The target is a phage gp6-like head-tail connector protein from Lactobacillales: MNVEVIVTDELLKKFKARMKIFHTAEDDDLKDILAASKRDVLSLVGSTAETDERTTELILNRSRYVYNDRLEFFHEHFQSIIFDLSLEYATDLDGDVDADQSTV

The starting design is a 77-residue minibinder: SKEKEARDRRLGLVLNRLEKPAKFLQNDPYATEEEAQKLMRVVKKYKAKNPDAKPSLLELIEKIMKMIAEVIERLRQ

Predicted starting complex, target first:
Amino acid sequence: MNVEVIVTDELLKKFKARMKIFHTAEDDDLKDILAASKRDVLSLVGSTAETDERTTELILNRSRYVYNDRLEFFHEHFQSIIFDLSLEYATDLDGDVDADQSTV
Amino acid sequence: SKEKEARDRRLGLVLNRLEKPAKFLQNDPYATEEEAQKLMRVVKKYKAKNPDAKPSLLELIEKIMKMIAEVIERLRQ
């Protein structure tokens, strides 16, 4: 893993709001879920996609699936988004969406 | 040349990143042939644009293409 995973207070707050969790009793467990989800998603789509809001949504959705004991369905349900995002960021170094426009 | 070295370095970065969607499709029972063919087209484009890439990069291209071909073969079974 070449990128350290940081679960910000903002990410935890956003997740709790989505799950309608208004107490702090599970905060340590929720942070562990989010950290595992962030590691998994970034390993799939690439660390350069970390700031993309689609990546954040994948992290939140994976964490929801973990929390609800549905993790085995996450990849089936999100596979097309994961693939598209990973491919998009794999080729972003060219910066040319026209594809074959080579300068050299 | 310095230009070729820079192109090889950038190609290596792209190929390392392309392994991620290739491995994802390889391990995904819900992969589609459309996705695999899309990825194959991308890898073949990089192969075609870099015929003089250093041997280690050509090997990586072939590795990735083999991974994708195996996915396509699986999906056609």

The site is mostly helical. The target offers hydrophobic Leu44, Ile82, Phe83, Leu87, Ala90 and Leu93, bordered by polar Gln79 and acidic residues such as Glu76, Asp84 and Asp94. The binder meets them with its first two helices and the connecting loop. All structures and effects here are computed, not measured. Each trial modifies the best design so far, called the parent sequence.

We begin with binder Val14, which grazes target Ala90 from the first helix, and the loop's Tyr30, which hydrogen-bonds to target Glu76 and rests against it and Gln79. Following V14M+Y30D, how does predicted binding compare with that of the parent sequence?

Prediction: It binds worse. No reliable bound structure emerges. Asp30 could be repelled by target Glu76, but either substitution may be responsible.

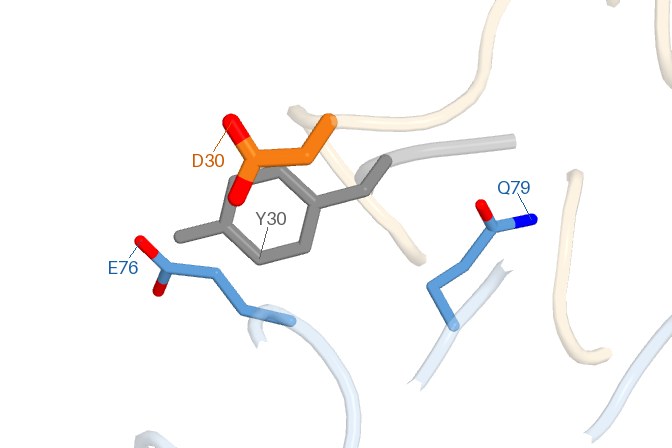
Y30D beside target Glu76 and Gln79, with the old side chain gray, the new one orange and target residues blue. Throughout, dashed lines are the polar contacts of just the one model drawn; the text follows the consensus of the predictions, so the two can differ.

Phe24, on the binder's first helix, nestles among target Leu44, Gln79, Ile82 and Phe83. Would we expect the F24W variant to bind better or worse than the parent sequence?

Prediction: Worse. Its placement is uncertain, but tryptophan's double ring may be too bulky for this space.

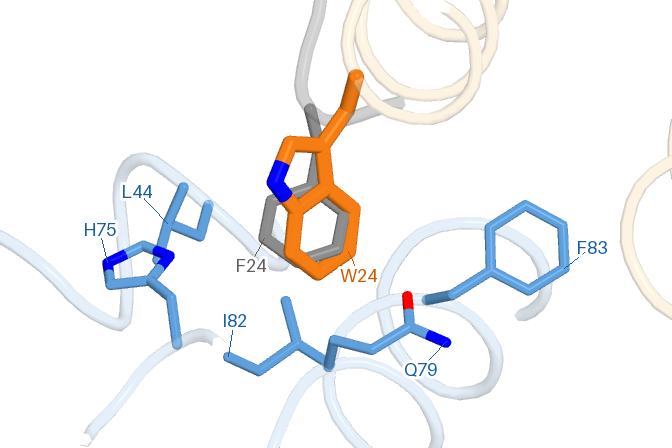
F24W among target Leu44, His75, Gln79, Ile82 and Phe83.

Binder Leu18, on the first helix, lies against target Ala90, while Lys45, on the second, forms a salt bridge with target Asp100. How would L18F+K45H change the modelled interaction?

Prediction: It would weaken it greatly. The complex cannot be modelled with confidence. Phenylalanine may crowd the helices, and mostly neutral histidine is a poor salt-bridge partner, but we cannot separate these effects.

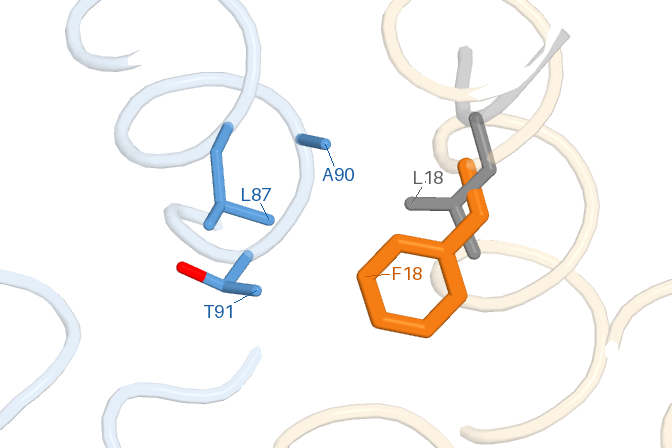
L18F near target Leu87, Ala90 and Thr91.

On the binder's second helix, Lys38 forms a salt bridge with target Asp84 and leans on Leu87. Following K38L, how does predicted binding compare with that of the parent sequence?

Prediction: It binds worse. There is no dependable structure to inspect. Leucine removes the charged tip, and a polar group may be preferable this close to the target's acidic edge.

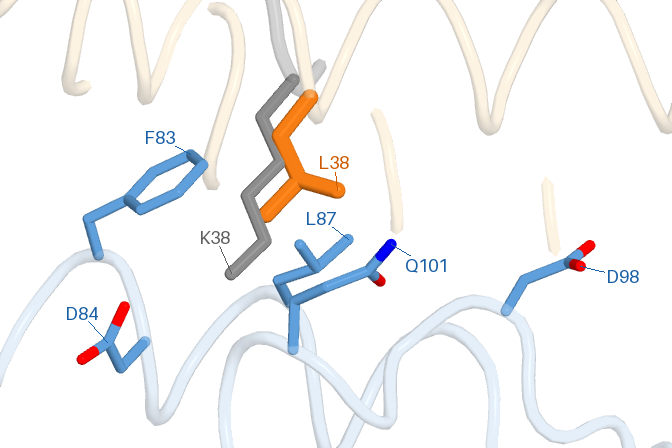
K38L with target Phe83, Asp84 and Leu87.

Arg17, on the binder's first helix, hydrogen-bonds to the backbone of target Tyr89 and contacts Ala90 and Leu93. Would we expect R17G to bind better or worse than the parent sequence?

Prediction: Better, so R17G is carried forward. Gly17 only brushes target Ala90. Binder Val14 now reaches target Asp94, while binder Lys20 loses its hydrogen bond to the backbone of target Ser43. Removing the long side chain may let the helix settle differently, though the contacts alone do not explain the gain.

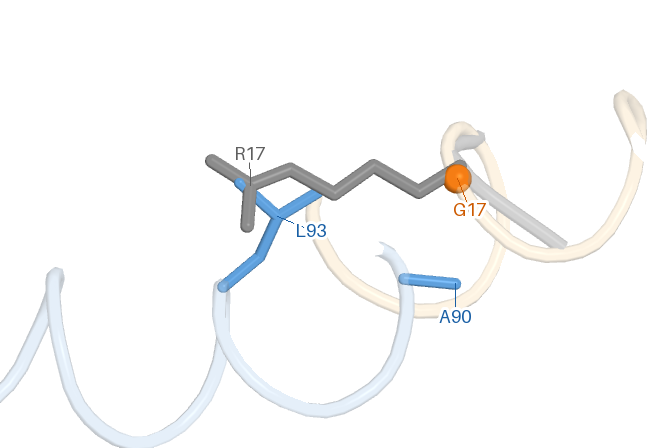
R17G near target Ala90 and Leu93, with the old binder laid onto the new pose.

Binder Leu13, on the first helix, touches target Leu93, and the loop's Asp28 skims target Gln79. On the second helix, Glu35 hydrogen-bonds to that same Gln79 and rests on target Phe83. How would L13I+D28S+E35Q change the modelled interaction?

Prediction: It would strengthen it, and all three substitutions join the parent sequence. Each new residue keeps its predecessor's contacts, and binder Tyr30 gains contact with target His75. Shedding two negative charges plausibly suits this acidic target, although no single substitution can take the credit.

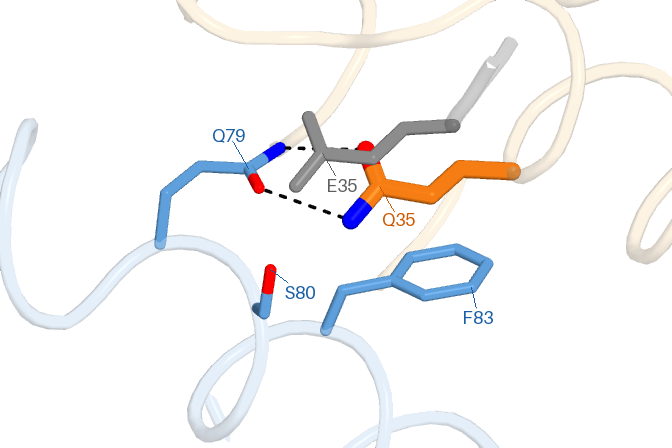
E35Q beside target Gln79, Ser80 and Phe83.

Binder Gln35 now holds that hydrogen bond to target Gln79 and the contact with Phe83. Following Q35F, how does predicted binding compare with that of the parent sequence?

Prediction: It binds far worse. The binder finds no convincing placement. A phenyl ring cannot supply the hydrogen bond, and its bulk probably fits poorly here.

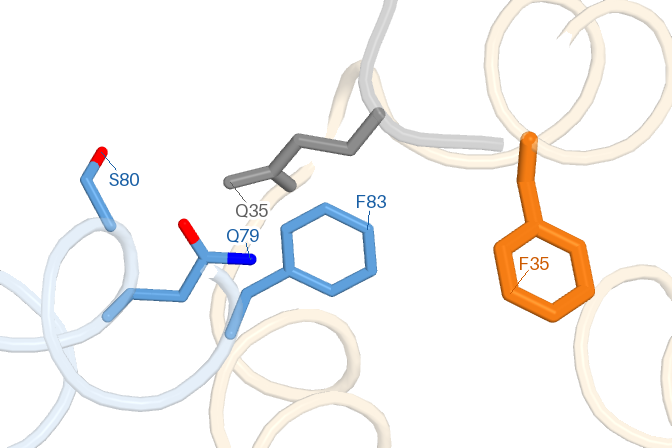
Q35F near target Gln79, Ser80 and Phe83, with the variant laid onto the earlier design's pose.

Along the binder's first helix, Ile13 touches target Leu93, Lys20 touches target Gly46, and Phe24 sits among target Leu44, Gln79, Ile82 and Phe83. Would we expect I13M+K20Y+F24D to bind better or worse than the parent sequence?

Prediction: Far worse. The binder docks differently, with neither Met13 nor Tyr20 in stable contact and Asp24 close to the like charge of target Glu76. Trading a well-packed ring for an acid is a likely cost, but the other substitutions may contribute.

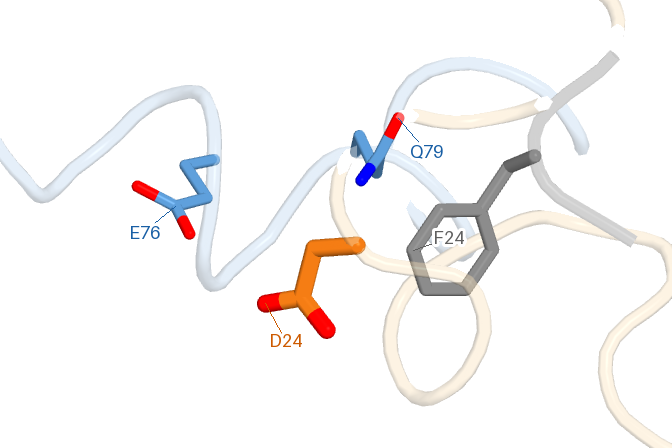
F24D near target Glu76 and Gln79, with the old binder laid onto the new pose.

Leu39, on the binder's second helix, presses against target Phe83. How would L39F change the modelled interaction?

Prediction: It would weaken it greatly. Phe39 meets target Leu87 instead. Binder Phe24 loses contact with target Leu44 and Ile82, and binder Tyr46 loses a hydrogen bond to target Asp94. The larger side chain seems to lever other parts of the interface out of place.

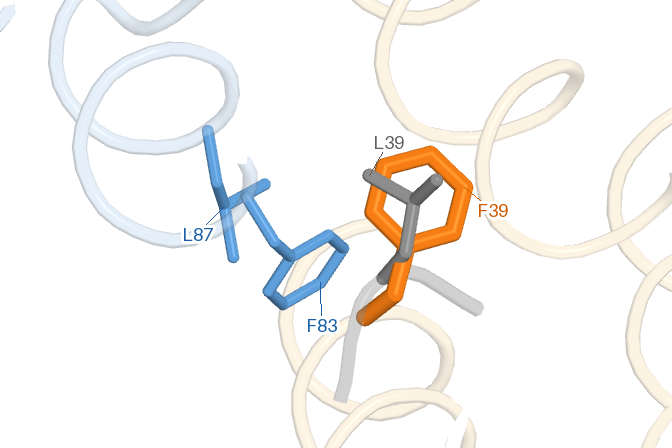
L39F with target Phe83 and Leu87.

Arg41, also on the binder's second helix, makes only glancing contact with target Asp100. Following R41V, how does predicted binding compare with that of the parent sequence?

Prediction: It binds comparably, and Arg41 stays. Val41 has no consistent contact with the target, suggesting that this peripheral position contributes little with either residue.

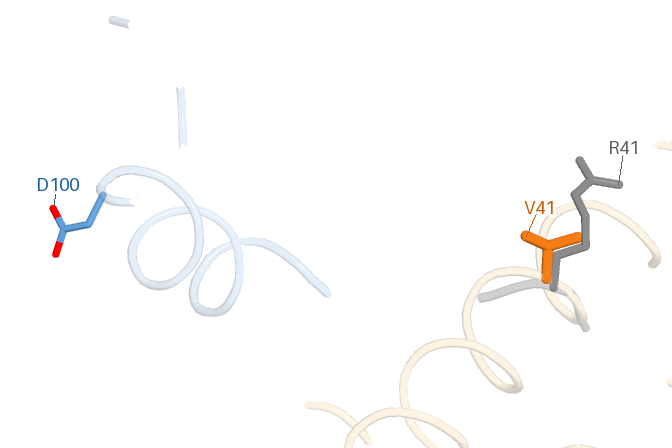
R41V and target Asp100.

Back on the binder's first helix, Gly17 brushes target Ala90, and Pro21 lies against target Phe83 and Ser86. Would we expect G17R+P21I to bind better or worse than the parent sequence?

Prediction: Better, and both substitutions are kept. Ile21 retains proline's contacts and adds target Leu87. The restored Arg17 rests on target Ala90 and finds new hydrogen-bond partners, the backbones of target Leu44 and Val45. Meanwhile, binder Leu18 and Lys20 lose their packing against target Ala90 and Gly46, respectively, and binder Tyr46 loses its hydrogen bond to target Asp94. Replacing proline may regularize the helix and redirect the arginine, which could explain why a residue worth removing earlier is welcome now. Neither substitution is tested alone here.

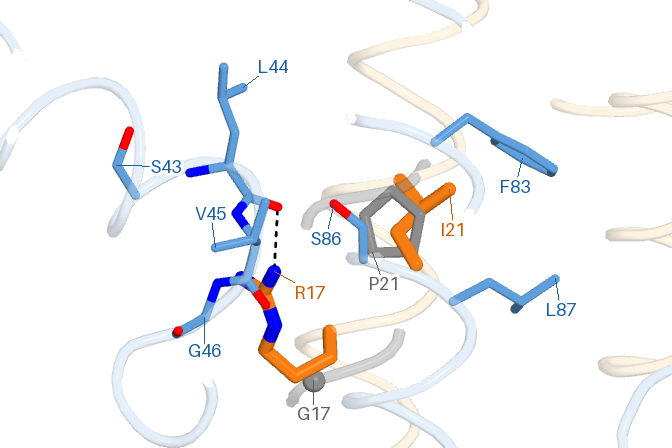
G17R+P21I with target Leu44, Val45, Phe83, Ser86 and Leu87.

Binder Arg17 thus touches target Leu44, Val45 and Ala90. The loop's Tyr30 covers target His75, Glu76 and Gln79, and Val42, on the second helix, meets target Leu87. How would R17L+Y30N+V42M change the modelled interaction?

Prediction: It would weaken it. Leu17 touches target Ala90 and Leu93, Asn30 hydrogen-bonds to the backbone of target Glu76 and touches Gln79, and Met42 spans target Leu87 and Thr91. Binder Phe24 exchanges target Leu44 for His75. Losing arginine's hydrogen bonds and tyrosine's broad ring may outweigh the new contacts.

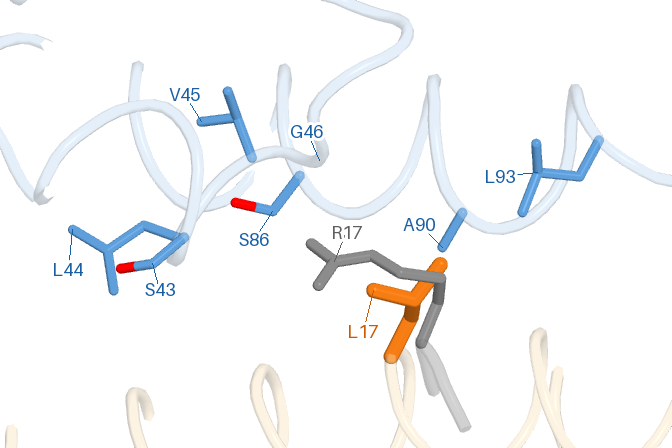
R17L with target Leu44, Val45, Ala90 and Leu93.

In the current parent sequence, binder Leu18 only skims target Leu87 and Ala90, and binder Lys38 leans on Leu87 without its earlier salt bridge. Following L18M+K38R, how does predicted binding compare?

Prediction: It binds comparably, so neither substitution is kept. Met18 settles against target Leu87 and Ala90, while Arg38 gives up Leu87 for a salt bridge with target Asp84. The gains and losses may simply balance.

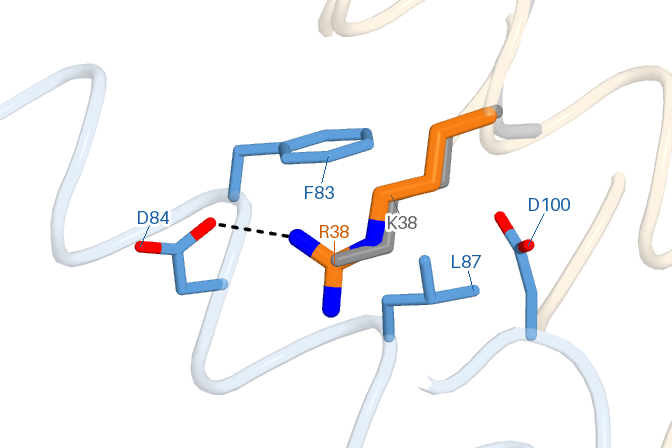
K38R near target Phe83, Asp84, Leu87 and Asp100.

Leu25, on the binder's first helix, contacts target Phe83, and binder Lys45 now forms its salt bridge with target Asp96. Would we expect L25Y+K45Y to bind better or worse than the parent sequence?

Prediction: Far worse. Tyr25 still touches target Phe83 and hydrogen-bonds to the backbones of Gln79 and Phe83. Tyr45 trades the salt bridge for contact with target Ala99, and binder Tyr46 reaches target Thr91. However, binder Phe24 loses target Gln79 and Ile82, and binder Arg17 loses its bond to target Leu44. Crowding at the center and the missing charge could both matter.

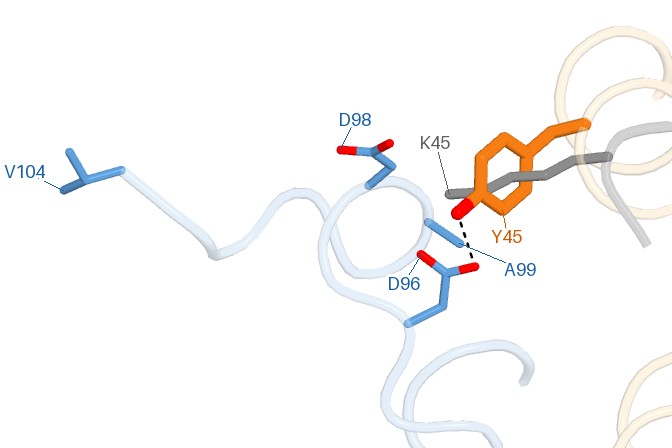
K45Y with target Asp96, Asp98, Ala99 and Val104.

Consider again binder Tyr30, lying across target His75, Glu76 and Gln79, and binder Lys38, against target Leu87. How would Y30F+K38Q change the modelled interaction?

Prediction: It likely wouldn't change it, and the parent sequence stands. Phe30 and Gln38 preserve those contacts, suggesting that neither tyrosine's hydroxyl nor lysine's charge is essential in this setting.

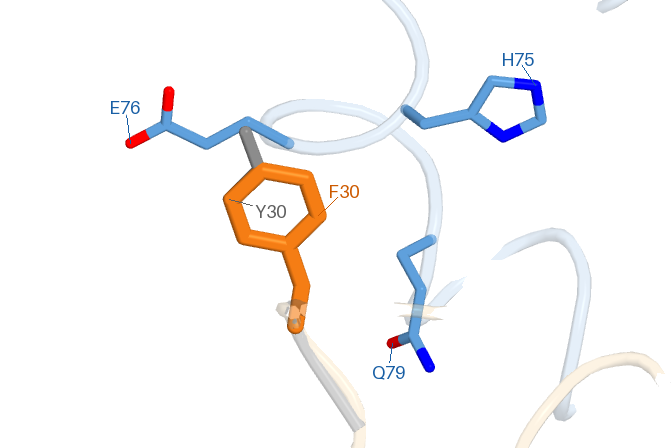
Y30F beside target His75, Glu76 and Gln79.

The binder's neighboring Lys38 and Leu39 touch target Leu87 and Phe83, respectively. Following K38Y+L39P, how does predicted binding compare with that of the parent sequence?

Prediction: It binds far worse. No trustworthy bound arrangement appears. Proline lacks a backbone hydrogen-bond donor and may disrupt the second helix, though Tyr38 could share the blame.

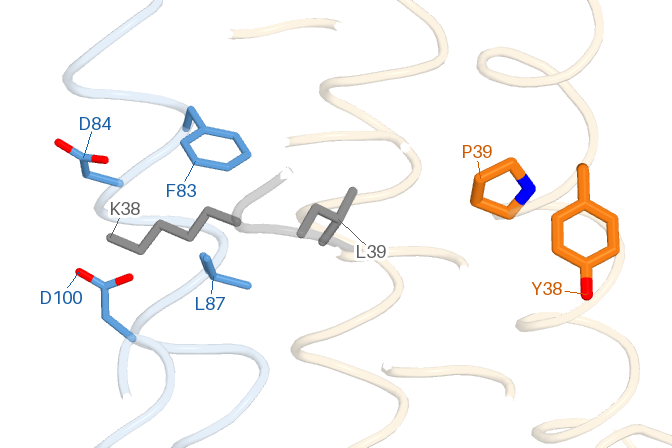
K38Y+L39P near target Phe83, Asp84 and Leu87, with the variant laid onto the earlier design's pose.

The best design overall comes from the G17R+P21I trial. It differs from the start by L13I+P21I+D28S+E35Q, has a confidently modelled interface, and is predicted to bind far better: SKEKEARDRRLGIVLNRLEKIAKFLQNSPYATEEQAQKLMRVVKKYKAKNPDAKPSLLELIEKIMKMIAEVIERLRQ

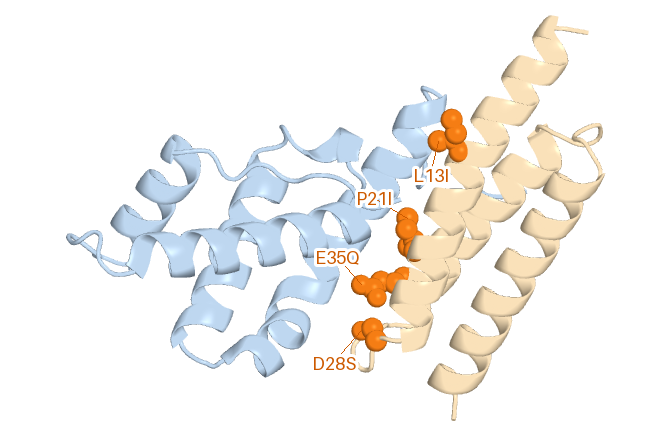
The whole final complex, with the target pale blue, the binder pale orange and side chains that differ from the start as orange spheres.

What, then, does this target want? The predictions favor closely fitted hydrophobic side chains around target Phe83 and Leu87, supplied by binder Ile21, Phe24, Leu25, Leu39 and Val42, with Ile13 reaching target Leu93. Around that center, they favor an aromatic ring at binder position 30 and a hydrogen-bonding partner for target Gln79 at position 35, such as glutamine. Arginine at binder position 17 depends on context, and is favored together with Ile21, where it reaches the backbones of target Leu44 and Val45.

Toward the acidic edge, binder Lys45 pairs with target Asp96, and binder Lys49 with target Asp94 and Asp96. Binder position 38 appears to accept several long polar side chains. The predictions argue against bulkier aromatic replacements at binder positions 24, 35 and 39. Less certainly, because those substitutions come in combinations, they also discourage added acids near target Glu76, rings at binder positions 18 and 25, loss of the charge at position 45, and proline within the second helix.